# Designing a minibinder against a bacterial BLUF protein

The target is a bacterial protein containing a BLUF domain, a flavin-based blue-light sensor.

Target sequence: MENCRLIYRSTCRDGFIDNADLRELVSKSAENNRVQGITGMLILSGDQFLQVLEGPSDAVNRLYARIIVDSRHEDLRLISYEQISERHFKDWDMSLVDLYDLPKPARDLLARKYPSRNGIVPIPERVHEAYALLLDAKFLCQGRPWERDSA

Starting binder, 91 residues: QEEDDDDDDEEYNRAYFNFMMIKLFKRLRDAIRNGEDVEAAARKAIKKMIKLAKKAGISREVAREFVREHAPHYLDAEDYELFMRLFDEAE

Predicted structure:
């Protein structure tokens, strides 16, 4: 298989990035990634980033090299890199999910699985937990399991 | 009726605000320790603090009180006085 999945975490260098700047960053990245066949998801929790990248190994490797030197974050840690036969973030164009902005039912679901004193979802460092959080975020954004009932 | 402006949302927003403000103060302290210009670092931090307060639904007055209480833990007296002046001047 020529595809890989790469997961890393890092810290937002300035402590806080507002939604407008974050959307601009993600929009530009999503277009470039689509052209190169890269899919994935970027999570923000407090000042911590967690990202998954899936795609052709050469393209993902080149992108990761640019991510490593990006001045917008620090303390970057690779969680996993593996060859894959199937993508799990295939239809996801590197959208950002700021966990603070999730609706209350989604926040409650995450709090039960990833408890924290401050209500800030902790970013796991172990690969299976980080992957689980990424899948949970995808599920919550796609399925709306709490069932949206406002009009 | 689905009223979701209960105390849980207020507590959540407050906890987020408090957590993120402390992160911003630590970044400011580190920037000054690393030799960045104090006024420039303070203006940058203050801009983010005001945006954070807006995002979390915290009034400017409540944010100012938090700043007054916590900034002395991260800034010496001279830098604190400058910081408070810049905070009050910011839009």
């Amino acid at each position: 298989m020529e595809n890989c999945r790469l997961i890393y975490r890092s810290t937002c260098r300035d402590g806080f990035i507002d939604n407008a700047d974050l959307r601009e960053l993600v929009s530009k990245s999503a277009e470039n990634n689509r052209v190169q066949g890269i899919t994935g998801m970027l999570i923000l929790s407090g000042d911590q980033f967690l990202q998954v990248l899936e795609g052709p190994s050469d393209a993902v490797n080149r992108l990761y090299a640019r991510i490593i030197v990006d001045s917008r974050h620090e303390d970057l840690r690779l969680i996993s890199y593996e060859q894959i036969s199937e993508r799990h973030f295939k239809d996801w164009d590197m959208s950002l999910v700021d966990l603070y902005d999730l609706p209350k039912p989604a926040r409650d679901l995450l709090a039960r699985k990833y408890p924290s004193r401050n209500g800030i979802v902790p970013i796991p460092e172990r690969v299976h937990e980080a992957y689980a959080l990424l899948l949970d975020a995808k599920f919550l954004c796609q399925g709306r399991p709490w069932e949206r009932d406002s009009a | 009726q689905e009223e979701d402006d209960d105390d849980d949302d207020e507590e959540y927003n407050r906890a987020y605000f408090n957590f993120m403000m402390i992160k911003l103060f630590k970044r400011l302290r580190d920037a000054i320790r690393n030799g960045e210009d104090v006024e420039a670092a303070a203006r940058k931090a203050i801009k983010k603090m005001i945006k954070l307060a807006k995002k979390a639904g915290i009034s400017r007055e409540v944010a100012r009180e938090f700043v007054r209480e916590h900034a002395p833990h991260y800034l010496d007296a001279e830098d604190y006085e400058l910081f408070m002046r810049l905070f009050d001047e910011a839009e």

The site on the target spans the loop from Cys12 to Asp18, nearby Asp47 and Glu74, the stretch from Asp98 to Arg107, and the loop from Asn118 to Ile120. The binder meets it with helices 1 and 2.

Every structure and outcome here comes from computation, not from an assay. Each variant is compared with the parent sequence, the best design so far, and replacements are numbered on the binder.

## Polar contacts on the two helices

Were the binder to carry D8E/N13V/F19Y/K55I, how would it fare?

Prediction: far worse than the parent sequence, with no reliable pose. In the parent, binder Lys55 packs against target Phe16 and Tyr100, hydrogen-bonds to Asn19, and forms salt bridges with Asp98 and Asp101. Isoleucine cannot make those polar contacts, nor can valine keep binder Asn13's hydrogen bond to target Tyr100. Either loss may contribute.

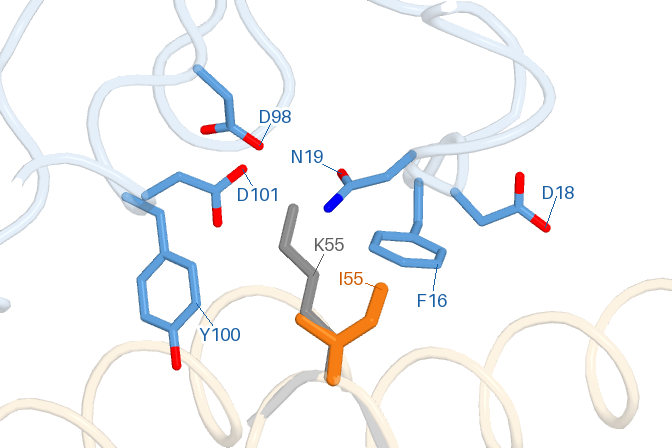
K55I laid onto the parent's pose near target Phe16, Asp98 and Asp101, with the old side chain gray, the new orange and target residues blue. The close-ups each come from a single predicted structure, whose polar contacts are dashed; the description keeps to bonds found in a majority of the models.

After D9Y/N13V/K23H, does the binder attach better than before?

Prediction: no, much less well, and its placement is uncertain. The parent's Asp9 pairs with target Arg107, and its Lys23 with target Asp47. Tyrosine and mostly neutral histidine probably forfeit both salt bridges.

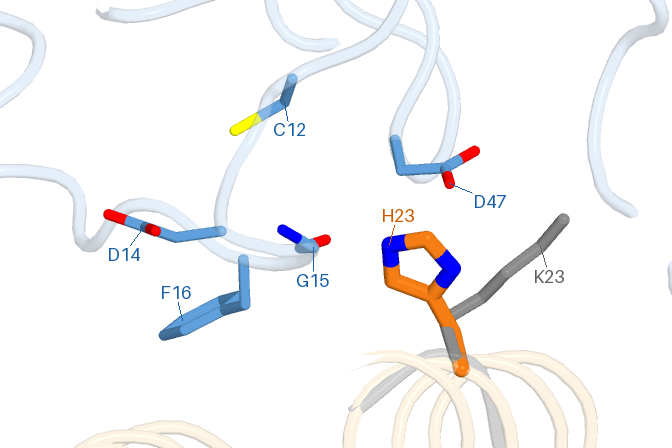
K23H laid onto the parent's pose near target Phe16 and Asp47.

## The aromatic face of helix 1

If E2L/F19T/M49A were adopted, would it be worth keeping?

Prediction: not especially; binding barely changes, so the parent stays. Binder positions 2 and 49 make no steady target contact. Thr19 keeps the old phenylalanine's contact with target Ile120 but loses Asn118, while binder Leu24 slips off target Phe16. A ring at 19 seems dispensable.

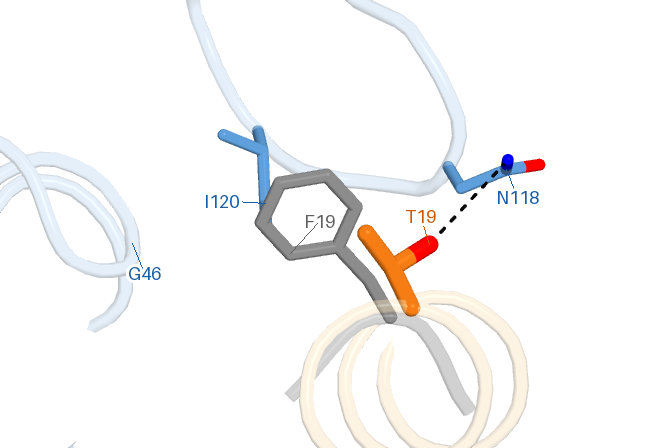
F19T beside target Asn118 and Ile120.

Does E2T/Y12P/Y16H/A56M affect binding?

Prediction: it weakens greatly, leaving no trustworthy pose. The parent's Tyr12 and Tyr16 both rest on target Tyr100, with Tyr12 also against Arg107. Proline removes one ring and may distort the helix, while histidine makes the other smaller and more polar.

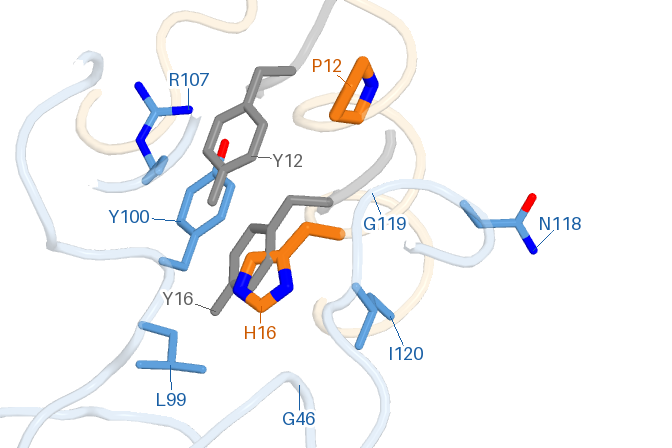
Y12P/Y16H near target Tyr100, Arg107 and Ile120.

How would a binder carrying E2S/Y16F/F19H/K55T fare?

Prediction: far worse, without a dependable pose. Phenylalanine preserves the ring at binder position 16, but threonine at 55 is short and uncharged. Losing the salt bridges to target Asp98 and Asp101 is a plausible cause, though not an isolated one.

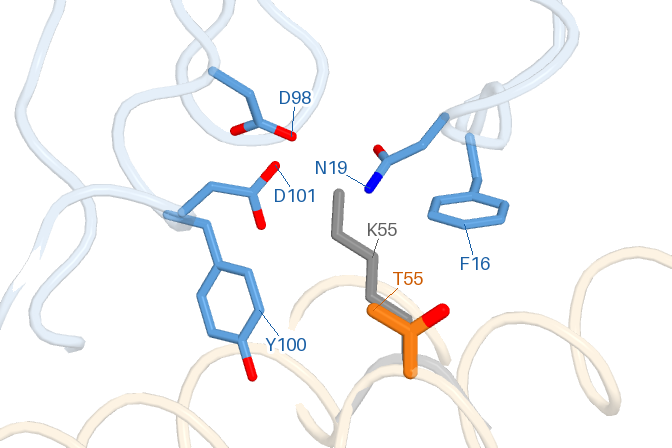
K55T laid onto the parent's pose near target Asn19, Asp98 and Asp101.

Does Y12W/F19D/K48R help the binder attach?

Prediction: no, it attaches less well. Binder Trp12 retains target Tyr100 and Arg107 and adds Gly119. Binder Asp19 loses target Asn118 and puts a charge against nonpolar Ile120. Binder Arg48 gains a salt bridge with target Asp14 but gives up lysine's packing and backbone hydrogen bond with Phe16. The latter two replacements may outweigh the added contacts.

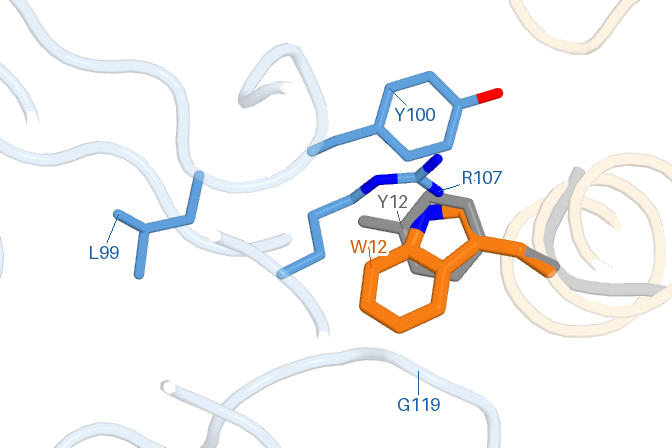
Y12W beside target Tyr100, Arg107 and Gly119.

## Binder Arg27 and helix 2

Would E2K/Y16V/R27K/L52F be worth keeping?

Prediction: no, binding declines sharply and the pose is unresolved. The parent's Arg27 hydrogen-bonds to the backbone of target Cys12 and Arg13 and pairs with Asp47 and Glu74. Lysine keeps the charge but lacks the branched tip that probably supports this network. Binder Val16 also removes a ring, and Phe52 may crowd target Phe16.

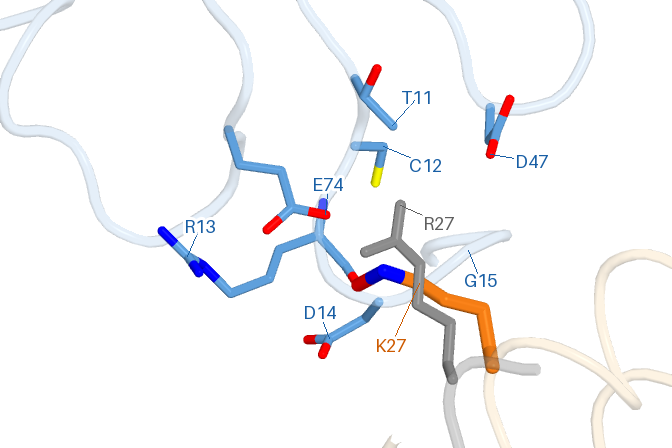
R27K near target Cys12, Arg13, Asp47 and Glu74.

Does D6L/F19E/K51F/K55N alter binding?

Prediction: it becomes much weaker, with no credible placement. Replacing binder Lys51 and Lys55 removes the charges facing target Asp18, Asp98 and Asp101. Binder Glu19 also brings an acid where phenylalanine met target Ile120, so several explanations remain open.

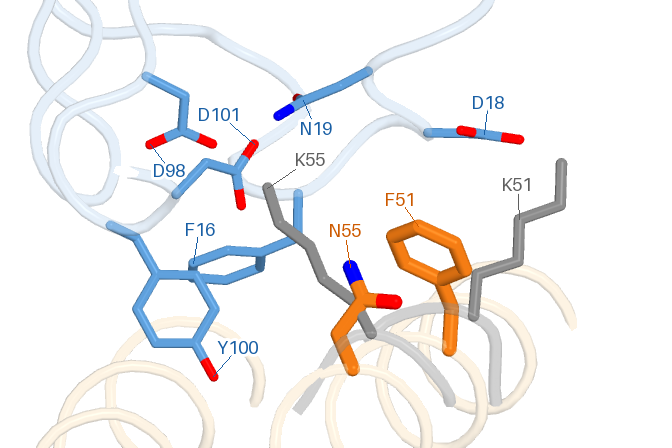
K55N/K51F near target Asp18, Asp98 and Asp101.

Were the binder to carry D8P/L24V/K55V, how would it compare?

Prediction: far below the parent sequence, and not reliably docked. Proline cannot keep binder Asp8's salt bridge with target Lys104. Valine shortens binder Leu24, which lay against target Gly15 and Phe16, and at 55 it offers the target's aspartates no charge.

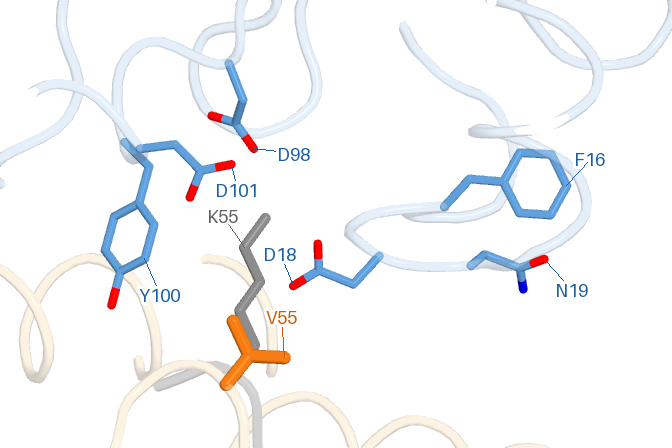
K55V near target Phe16, Asp98 and Asp101.

After E2K/R27E/K55S, does the binder attach better?

Prediction: no, far less well, with its position in doubt. Both replacements at the interface remove a positive charge. Binder Glu27 would also face target Asp47 and Glu74, probably turning attraction into repulsion.

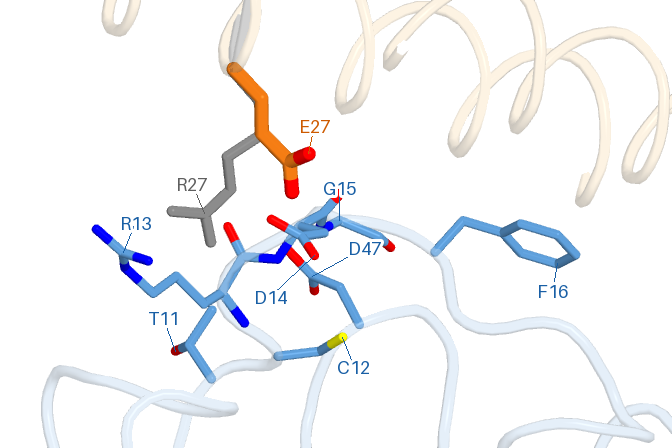
R27E laid onto the parent's pose near target Cys12, Arg13 and Asp47.

## Along helix 1

If E2Y/N13Y/K23Y/L24W were adopted, would it be worth keeping?

Prediction: no, binding falls steeply and no convincing pose emerges. Binder Tyr23 cannot form lysine's salt bridge with target Asp47, and Trp24 may be too large for leucine's place against target Gly15 and Phe16.

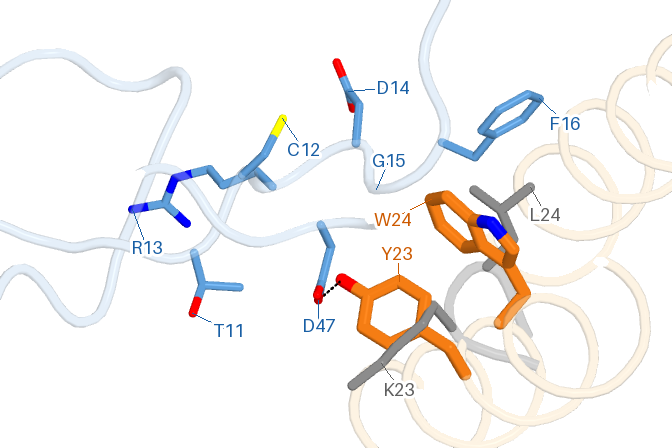
K23Y/L24W near target Gly15, Phe16 and Asp47.

Does D8E/Y12D/K23R/L52M affect binding?

Prediction: it weakens greatly, and the pose is unreliable. Three replacements are chemically conservative, but Y12D removes the binder ring lying on target Tyr100 and Arg107. That makes it the likeliest cause, although the others cannot be cleared.

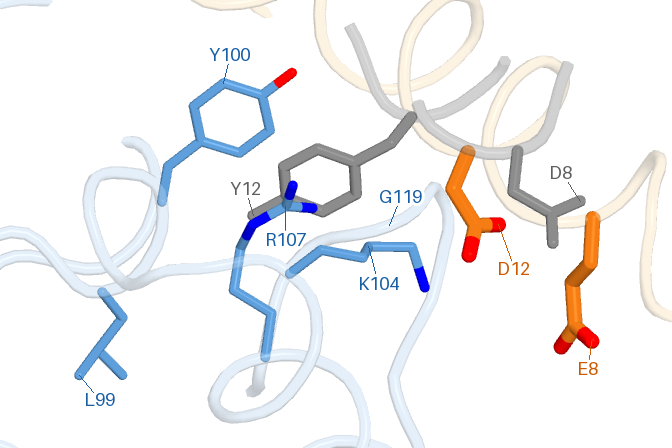
Y12D/D8E near target Tyr100, Lys104 and Arg107.

How would the binder fare with Y12T/Y16V/F19W/R27Q?

Prediction: far worse, with no settled placement. Small side chains replace both binder tyrosines on target Tyr100, and neutral Gln27 cannot form salt bridges with target Asp47 or Glu74. Both regions probably suffer.

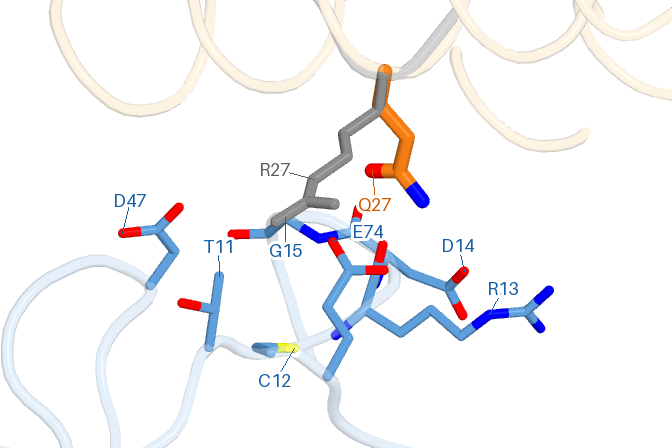
R27Q laid onto the parent's pose near target Cys12, Asp47 and Glu74.

## The edges of the interface

Does the binder attach better after D8E/N13H/A31K/K47Y?

Prediction: yes, it does, and this variant becomes the parent sequence. Binder His13 keeps asparagine's hydrogen bond to target Tyr100 and adds packing, while binder Tyr12 gains a hydrogen bond to that residue's backbone. Binder Lys31 forms a salt bridge with target Asp14, where alanine had no steady contact. Binder Glu8 still pairs with target Lys104, and Tyr47 makes no lasting contact. His13 and Lys31 plausibly share the credit.

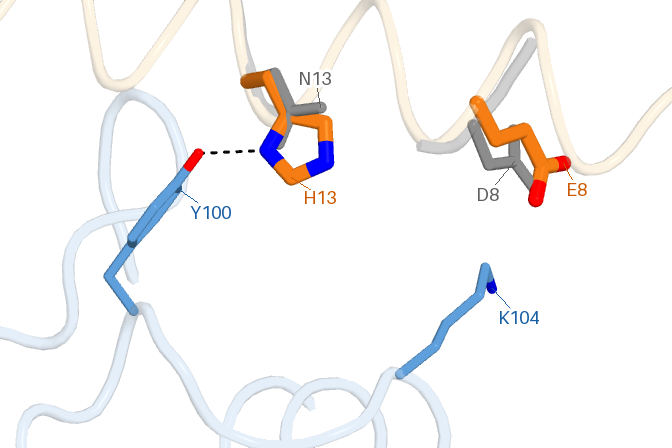
D8E/N13H beside target Tyr100 and Lys104.

Would K44H/K51A/V62K be worth keeping?

Prediction: not especially; binding is about the same, and the parent stays. Binder His44 hydrogen-bonds to target Asp14, which lysine only grazed. Binder Ala51 loses the salt bridge with target Asp18, Tyr12 loses its backbone hydrogen bond, and position 62 stays clear of the target. Gains and losses may cancel.

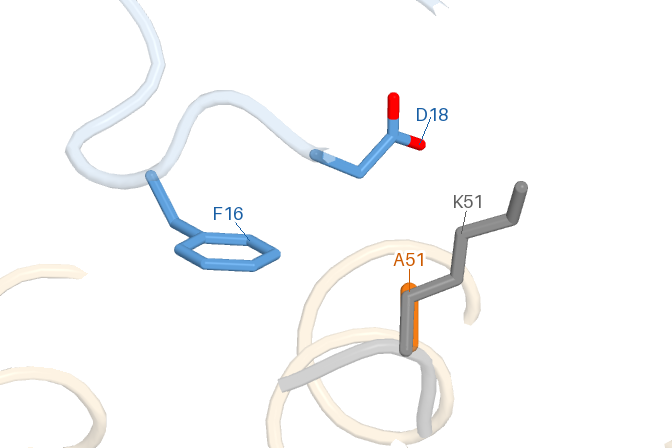
K51A beside target Phe16 and Asp18.

Does D9E/K48L/K54R change binding?

Prediction: binding improves, and all three replacements enter the parent sequence. Binder Leu48 trades lysine's hydrogen bond to the backbone of target Phe16 for packing against that residue, and still touches Asp14. Binder Glu9 maintains the salt bridge with target Arg107, while Arg54 has no steady contact. Nonpolar packing at 48 is the likeliest explanation, though it is not tested alone.

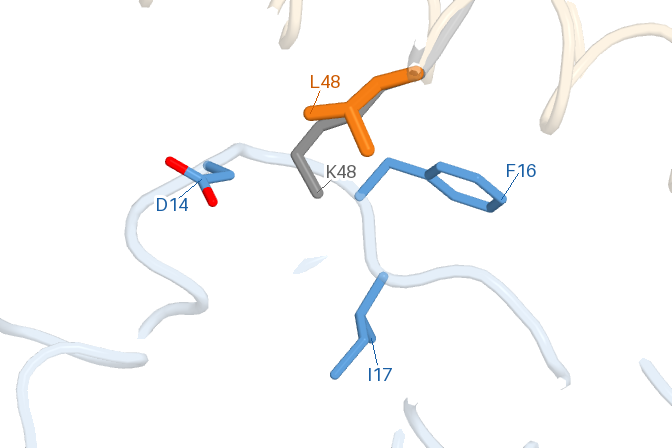
K48L beside target Asp14, Phe16 and Ile17.

## Around target Tyr100 and Phe16

Were the binder to carry Y12E/H13F/L48S, how would it fare?

Prediction: far worse than the parent sequence. Binder Glu12 pairs with target Arg107, but loses tyrosine's packing and backbone hydrogen bond and approaches like-charged Asp108. Binder Phe13 touches target Tyr100 without histidine's hydrogen bond, and Ser48 hardly reaches target Phe16. One salt bridge apparently cannot offset these losses.

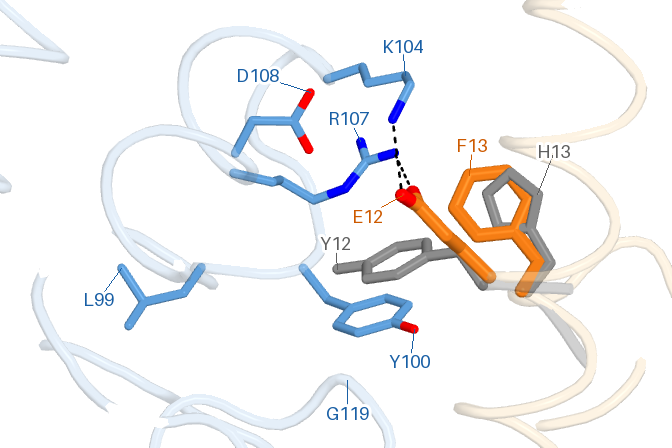
Y12E/H13F near target Tyr100, Arg107 and Asp108.

After F19T/L24I/A56T, does the binder attach better?

Prediction: no, about as before, so the parent stays. Binder Thr19 keeps the contact with target Ile120 and adds a hydrogen bond to Asn118. Binder Ile24 retains target Phe16 but loses Gly15, and Thr56 packs against target Tyr100, which alanine only brushed. These small exchanges seem to balance.

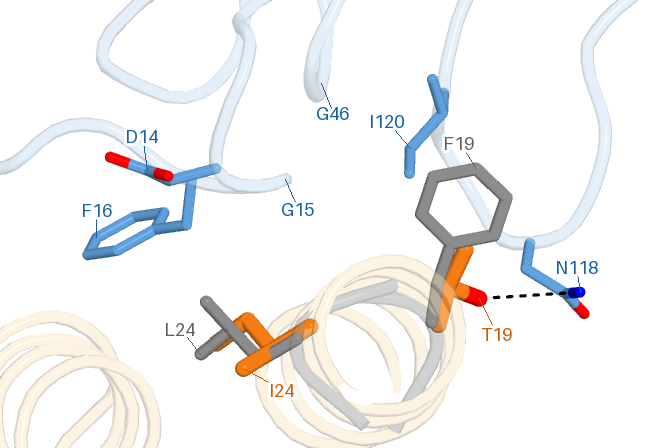
L24I/F19T near target Phe16, Asn118 and Ile120.

## The resulting complex

The best design carries D8E/D9E/N13H/A31K/K47Y/K48L/K54R. It is predicted to bind far better than the starting binder, with a confidently modelled interface.

Final sequence: QEEDDDDEEEEYHRAYFNFMMIKLFKRLRDKIRNGEDVEAAARKAIYLMIKLARKAGISREVAREFVREHAPHYLDAEDYELFMRLFDEAE

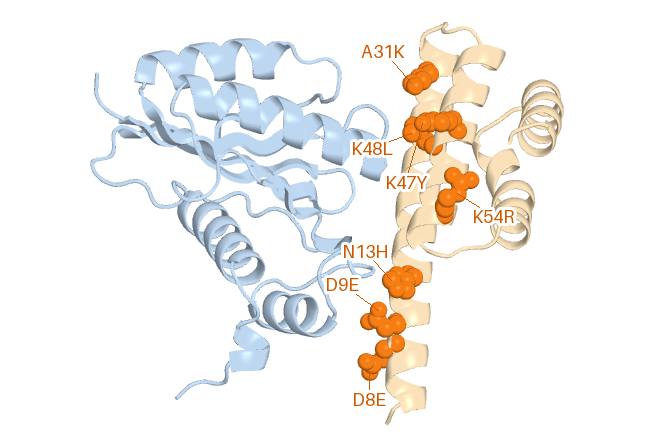
The whole final complex, with the target pale blue, the binder pale orange and side chains that differ from the start as orange spheres.

## What this target wants

Since replacements come in groups, each position's preference is an inference.

Around target Tyr100, the predictions favor tyrosines at binder positions 12 and 16, with a histidine at 13 that both packs and hydrogen-bonds. Around target Phe16, they favor medium-sized nonpolar side chains: binder Met20, Leu24, Leu48 and Leu52.

They also favor matched charges. Binder Lys23 faces target Asp47, Arg27 bridges the loop backbone and Glu74, Lys31 and Lys44 meet Asp14, and Lys55 reaches Asn19 and Asp98. Acids at binder positions 8 and 9 suit target Lys104 and Arg107.

Binder position 19 tolerates threonine, and Lys51 appears less essential. Every variant replacing binder Tyr16, Lys23, Arg27 or Lys55 is predicted to bind far worse. The predictions also discourage prolines in helix 1, small or acidic side chains at 12, acids at 19, and losing contact with target Phe16 at 48.